Fitting a minibinder to a Shewanella hydrogenase chaperone

A site that mixes exposed hydrophobic side chains with charged ones poses a chemical problem: a binder has to cover the greasy parts without stranding a charge away from water. This site, on a HypC/HybG/HupF family hydrogenase formation chaperone from Shewanella, did so across a helical face and an N-terminal loop. All structures and effects described here came from a structure prediction model and may not reflect real binding.

The target sequence: MCLSIPSKVVELHPDEQAVTVDTMGVKRKVSSHLLAEPLALDDYVLIHIGFVMNKIDKADAMESLALYKEIVSKLEQQEREA

The 81-residue starting minibinder: SDSDDIVERFIRVLENFSDVPEEKIEELRRKLRRGDRREALRAIIEILEQQKEENDDPEIRSIIDALIRKFENMLREAENQ

A model of the two together, with the target as the first chain:
Amino acid sequence: MCLSIPSKVVELHPDEQAVTVDTMGVKRKVSSHLLAEPLALDDYVLIHIGFVMNKIDKADAMESLALYKEIVSKLEQQEREA
Amino acid sequence: SDSDDIVERFIRVLENFSDVPEEKIEELRRKLRRGDRREALRAIIEILEQQKEENDDPEIRSIIDALIRKFENMLREAENQ
């Protein structure tokens, strides 16, 4: 599996077999139909082509996202100062 | 310090959230233990360029570009010491 970015479950749509996820501030509704286990709010998942692939460890997901957010924030700051 | 922390944190990300072979992860860690920081940064940038070629998701590609730019800036700072 190539490099991936964790997505946080922020809304459940059980009557549609879907969830809304937040990926670095971008929200999108994705199908959970392929996942055999239940999802809950604040679960972290990997997404592929509009589908939830699997749940991931929350601590690992949060560490990864914190790094990505820190790097993006610093680059945006540097660009504004140019 | 902060720069070393970012490199170590990213190596853990590669370990947990990529298909980079464990042997390559261990090689990066060995370079850091030896103080071969510039070599470690060059290797990380090469890995990210390959990961970008393999990823079609625009959001992931945008994050990879940000990571490459960050590590390129760090490499320039290390070379100017």

Each mutant was made from the best design so far, called the parent sequence, and compared with it. Mutations always refer to the binder.

The first mutant was R69K, in the binder's fourth helix, where the arginine lay against target L75. Predicted binding was essentially unchanged. Lysine kept the contact, probably because it offers a similar run of methylene groups, and the starting design remained the parent.

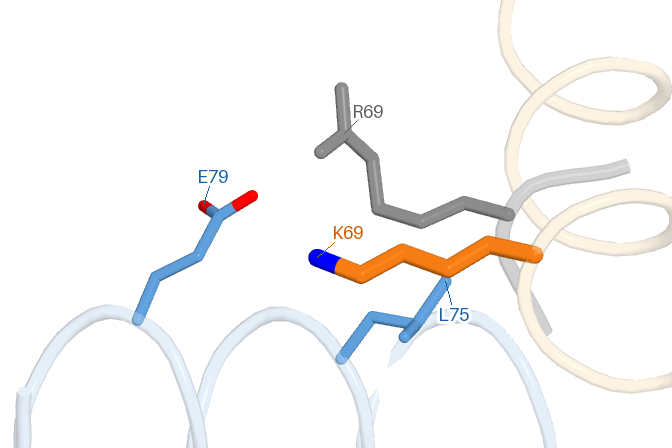
R69K near target L75 and E79, with the old side chain gray, the new one orange and target residues blue. Dashes in these pictures mark polar contacts in a single prediction; only those that persist from model to model count as bonds in the text.

Next came D57G, I60S and R69M together. Binder D57, in a loop, grazed target R28, while I60 and R69 in the fourth helix rested on target I5 and L75. This mutant was neither a better nor a poorer predicted binder. Glycine made no lasting contact, serine only brushed target L3 and I5, and methionine still covered L75, suggesting that position 69 did not need a charge.

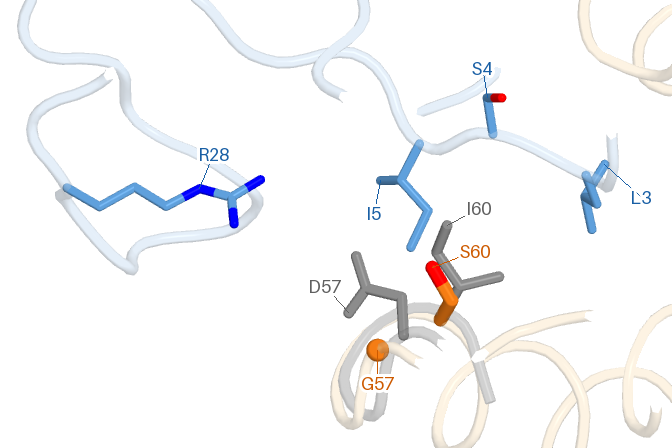
I60S and D57G beside target L3, S4, I5 and R28.

S18W, Q51R and I64V changed three residues that touched target L3, with Q51, in the third helix, also hydrogen bonding to its backbone. The combination was predicted to impair binding. Tryptophan and valine still met L3, and tryptophan hydrogen bonded to target Y68, but arginine hardly reached the target. Backbone hydrogen bonds from binder F17 to target S4 and from binder D19 to target M1 disappeared, so the N-terminal loop was probably less well seated.

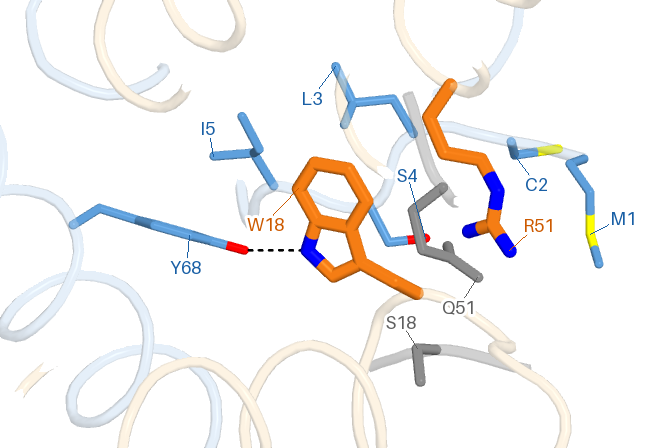
S18W and Q51R with target M1 through I5 and Y68.

Another mutant combined N16R, Q51M and I63R. Binder N16, in the first helix, skimmed target D60, Q51 held the L3 backbone, and I63 nestled among target I5, M24 and Y68. The result was a much poorer predicted binder, with no reliable placement on the target. Putting a charge into the hydrophobic patch around position 63 is a plausible cause, though the three mutations were not separated.

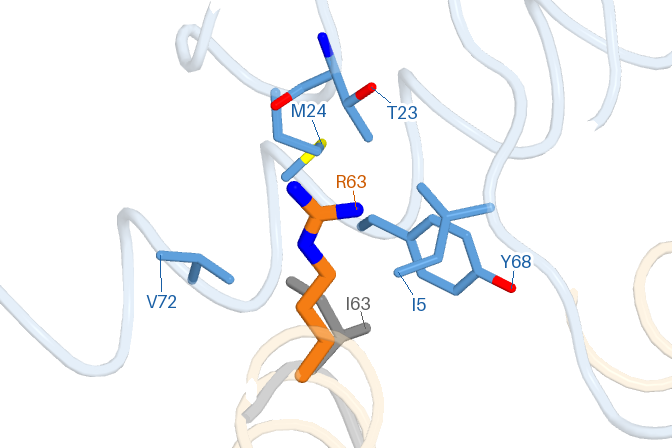
I63R overlaid on the parent's pose near target I5, T23, M24, Y68 and V72.

I60D, on its own, replaced the isoleucine that leaned on target I5. It made little difference to predicted binding. Aspartate still touched I5, and with serine also tolerated, this position seemed to depend little on hydrophobic bulk.

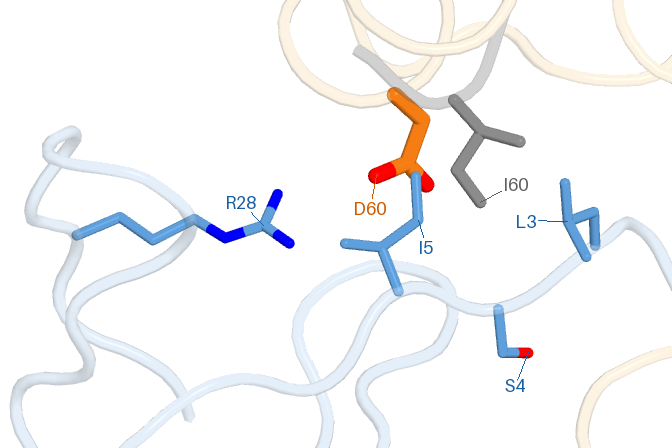
I60D alongside target L3, S4, I5 and R28.

S18F, D19W and I63M altered the binder's loop contacts with target L3 and M1, including the backbone bond from D19, along with the isoleucine against target I5, M24 and Y68. Together they were predicted to impair binding severely, and the model could not settle on a complex. Two large rings may have crowded the target's N-terminus, although the methionine could also have contributed.

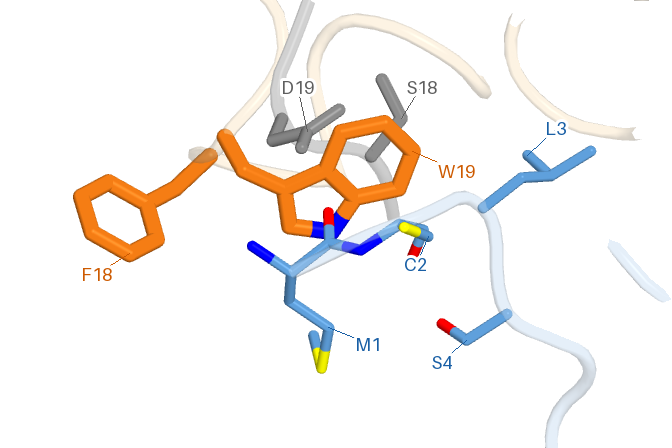
D19W and S18F overlaid on the parent's pose beside target M1 through S4.

In the first helix, R9Y replaced an arginine that lay across target L67 and formed a salt bridge with target E70. Predicted binding fell sharply. No dependable pose emerged, perhaps because a rigid, neutral ring could not reproduce the reach and charge of arginine.

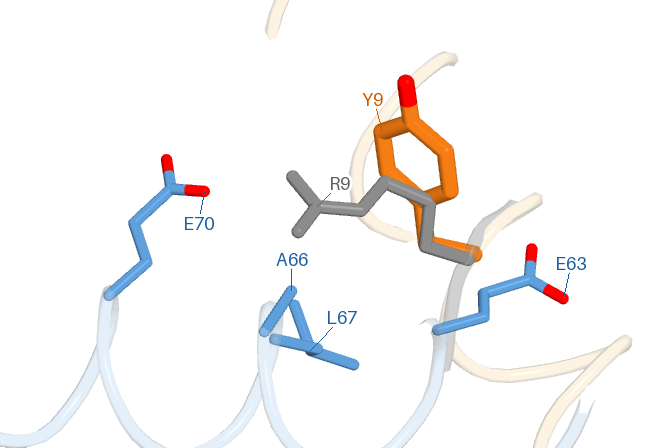
R9Y overlaid on the parent's pose near target E63, A66, L67 and E70.

Its neighbor, binder F10, also rested on target L67 and was changed by F10I. This mutant was about as good a predicted binder as the parent. Isoleucine preserved the contact, and the binder's own L67 now met target L67 too, so an aliphatic side chain apparently served as well as a ring.

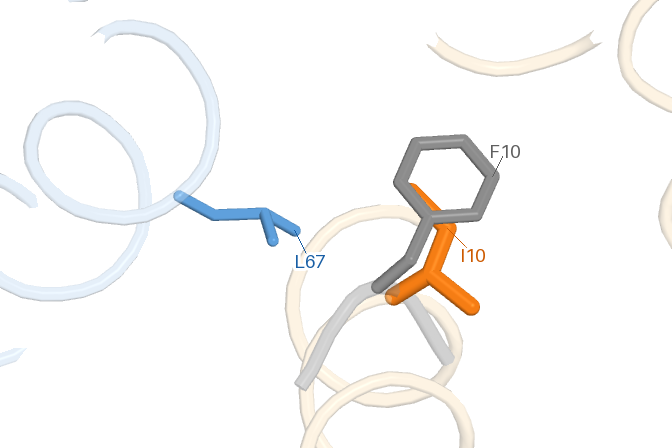
F10I against target L67.

F10E, L14N and D19E then changed that same phenylalanine, a first-helix leucine that grazed target L3, and the aspartate paired with target M1. The three were predicted to impair binding greatly, leaving no trustworthy pose. Making two hydrophobic positions polar could have weakened both the interface and the binder's own core, but no single mutation can be blamed.

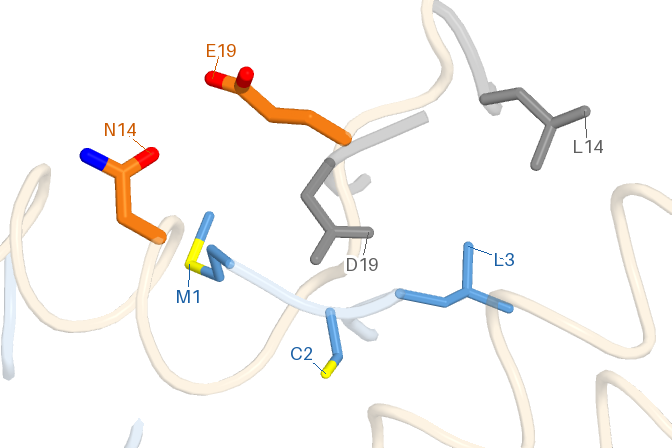
D19E and L14N overlaid on the parent's pose near target M1, C2 and L3.

S18W was also tried alone, replacing the small loop serine beside target L3. It was a poorer predicted binder. Tryptophan again touched L3 and hydrogen bonded to target Y68, but binder D19 lost its backbone bond to M1, and binder Q51 and E54 lost packing against target L3 and C2. The ring seemed to win its new contact by displacing the loop, which could also account for the earlier triple mutant containing it.

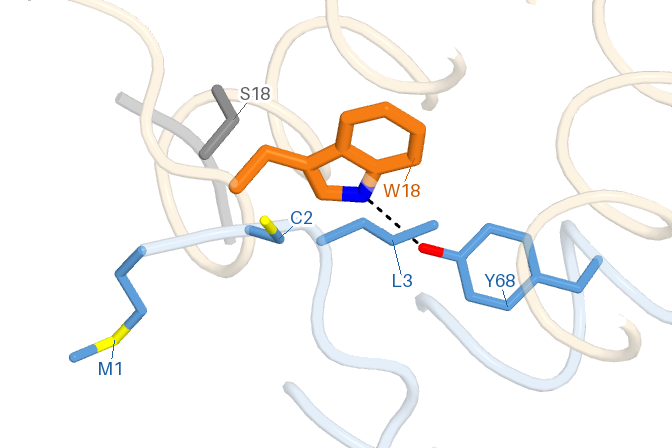
S18W with target M1, C2, L3 and Y68.

R9N returned to the arginine spanning target L67 and E70. The mutation was predicted to impair binding heavily, and the model found no convincing arrangement. Asparagine is short and neutral, so it probably could neither cover the leucine nor pair with the glutamate.

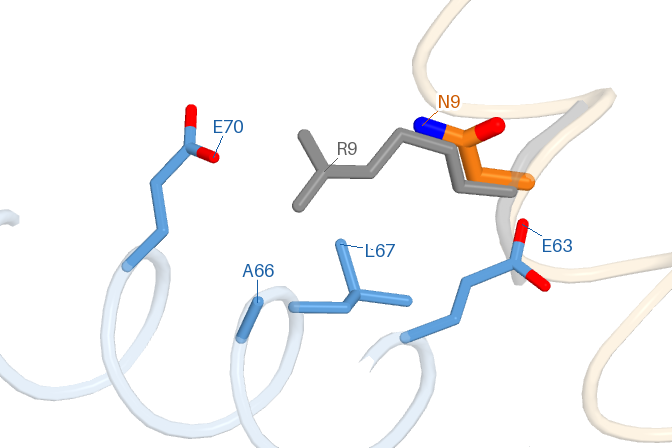
R9N overlaid on the parent's pose near target E63, A66, L67 and E70.

F17W enlarged a first-helix residue that sat among target P6, I56, D60, A61 and S64 and hydrogen bonded through its backbone to target S4. Tryptophan made for a poorer predicted binder. It kept most of those neighbors but lost A61 and one of two bonds to S4, while binder V13 slipped off S64. The pocket may have been too snug for a double ring.

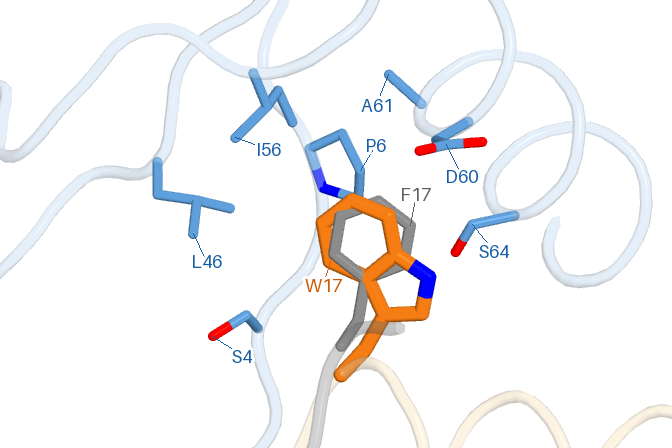
F17W among target S4, P6, L46, I56, D60, A61 and S64.

R12N replaced a first-helix arginine whose partner was target E63, in a salt bridge. This was predicted to impair binding. Asparagine made no persistent contact, which suggests that the long reach to this acidic residue was useful.

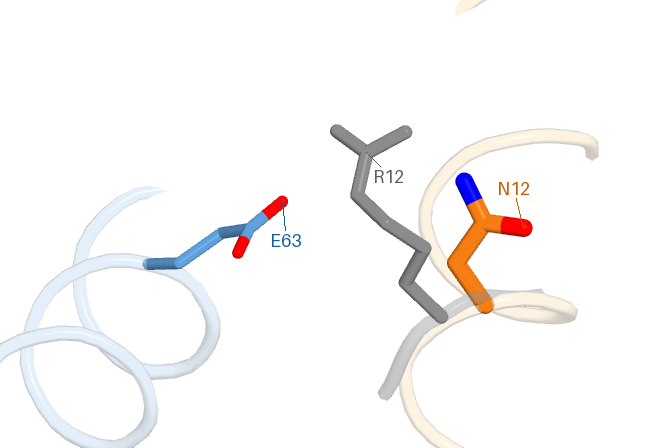
R12N near target E63.

R9K offered a conservative substitute for the arginine on target L67 and E70. It was a far poorer predicted binder. Lysine retained the salt bridge and touched target L67, E70 and I71, but nearby contacts shifted: binder F10 moved from L67 to I71, and binder R69 left L75. The contacts do not fully explain so large a loss, though all three substitutions point to a need for arginine itself, perhaps for its flat guanidinium group.

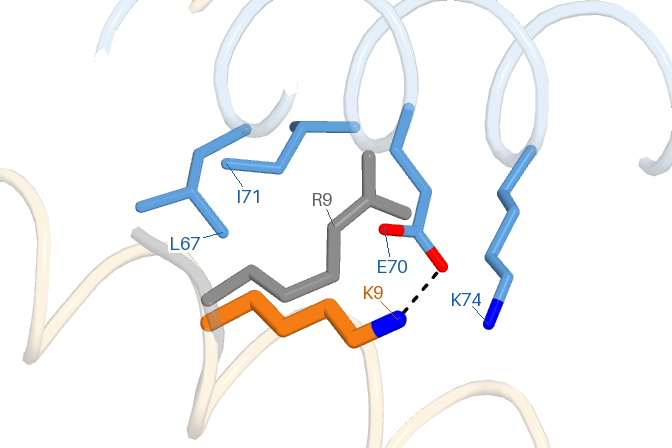
R9K with the parent overlaid on the mutant's pose, near target L67, E70, I71 and K74.

N16D put an acid where the binder's asparagine lightly touched target D60. The model predicted impaired binding. Aspartate formed no stable contact, and binder V13 and E54 lost their packing on target S64 and C2. Repulsion between the two aspartates is a likely reason.

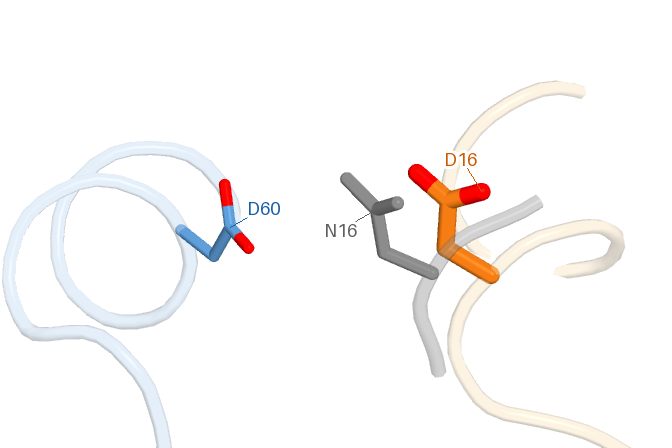
N16D near target D60.

K70F changed a fourth-helix lysine that lay on target I71, close to the like charge of target K74. It was predicted to improve binding and became the parent sequence. Phenylalanine packed against both I71 and K74, and binder I6 also reached K74. The ring probably helped by removing the repulsion while covering the hydrocarbon portion of the target's lysine.

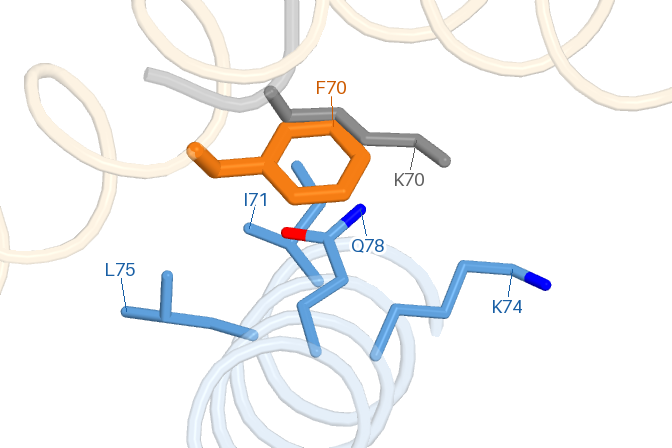
K70F beside target I71, K74, L75 and Q78.

On that background, E59V replaced a glutamate in the fourth helix that touched target V26. This mutant was a better predicted binder and was carried forward. Valine contacted T23, V26 and R28 on the target's strands, where a compact, branched hydrophobic group presumably fitted better than a carboxylate that prefers water.

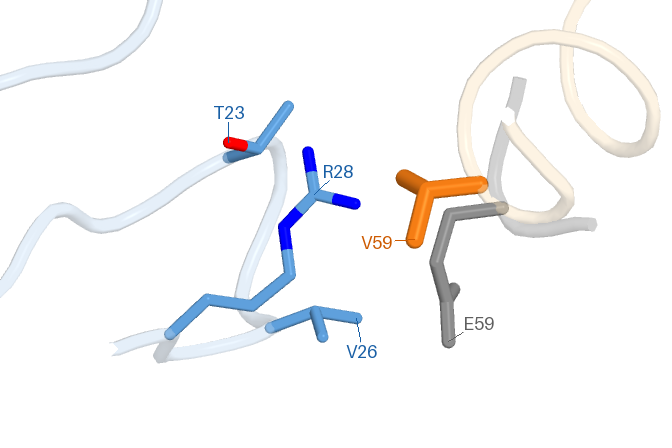
E59V against target T23, V26 and R28.

V13Q, N16R and Q51A followed. In the parent, binder V13 rested on target S64, N16 had no regular partner, and Q51 packed against and hydrogen bonded to target L3. The set was predicted to improve binding, and all three were kept. Glutamine hydrogen bonded to S64 and touched target Y68, while arginine formed salt bridges with target D60 and E63. Alanine only skimmed target M1 and L3, and binder D19 gained a backbone bond to target C2.

Credit cannot be divided among the three, although the new salt bridges fit the opposite result with N16D. They also suggest that the earlier mutant containing N16R suffered from Q51M or I63R instead.

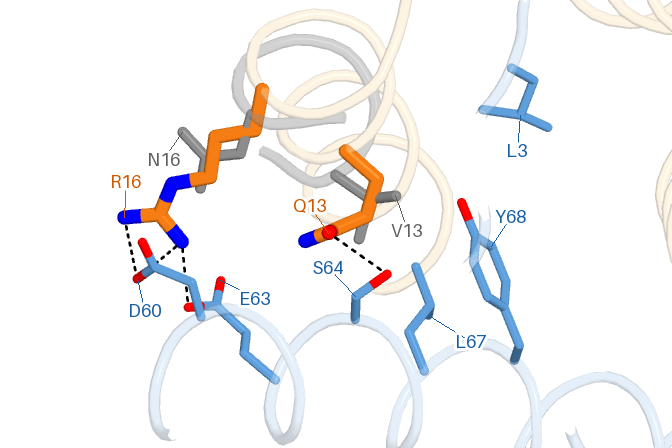
V13Q and N16R with target L3, D60, E63, S64, L67 and Y68.

Q13Y, L14F and D19W replaced the glutamine bonded to target S64, the leucine grazing target L3, and the aspartate that touched target M1 and bonded to C2. This was a much poorer predicted binder, so the parent stayed. Tyrosine hydrogen bonded to target S4 and Y68, phenylalanine met L3, and tryptophan touched target C2, S4 and L46. However, the bonds to C2 were gone, and binder F17 lost its backbone pairing with S4 and its contact with I56. The added bulk may have pushed the loop out of register.

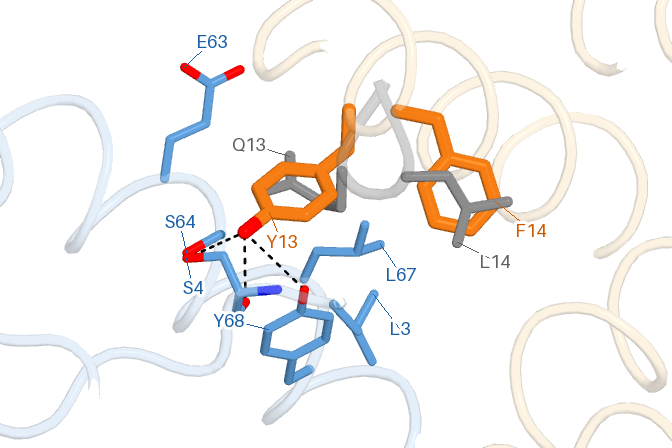
Q13Y and L14F with target L3, S4, E63, S64, L67 and Y68.

The best design overall carried V13Q, N16R, Q51A, E59V and K70F. It was a far better predicted binder than the starting design, and its interface was modelled with confidence.

Its sequence: SDSDDIVERFIRQLERFSDVPEEKIEELRRKLRRGDRREALRAIIEILEQAKEENDDPVIRSIIDALIRFFENMLREAENQ

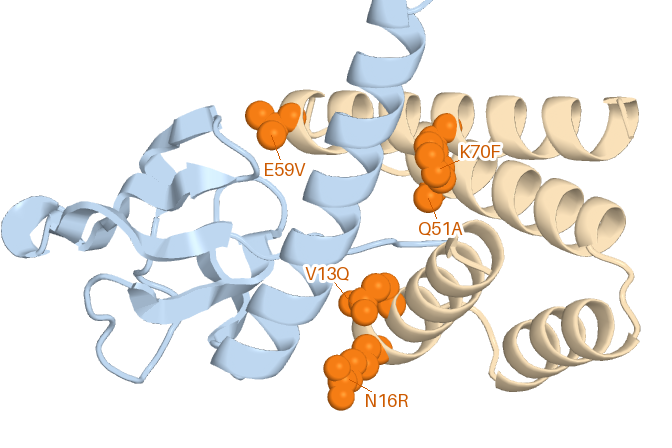
The final complex, with the target pale blue, the binder pale orange and side chains that differ from the start as orange spheres.

Against this target, the predictions favor a first helix that presents arginines at 9, 12 and 16 to target E70, E63 and D60, with even lysine falling short at 9. They favor phenylalanine at binder position 17, in the pocket by target I56, and a hydrophobic residue at 10, against target L67. Glutamine at 13 and alanine at 51 were favored as part of a set. On the fourth helix, valine at 59 suited target V26 and phenylalanine at 70 suited target I71 and K74. Isoleucine at 63 looks worth keeping, though it was never changed alone, while 60 and 69 were tolerant.

The predictions disfavor like charges facing target D60 or K74, a larger ring at binder position 17, and bulky aromatics at 18 and probably 19. Along the target's N-terminal loop, they favor small side chains that leave room for the two backbones to pair.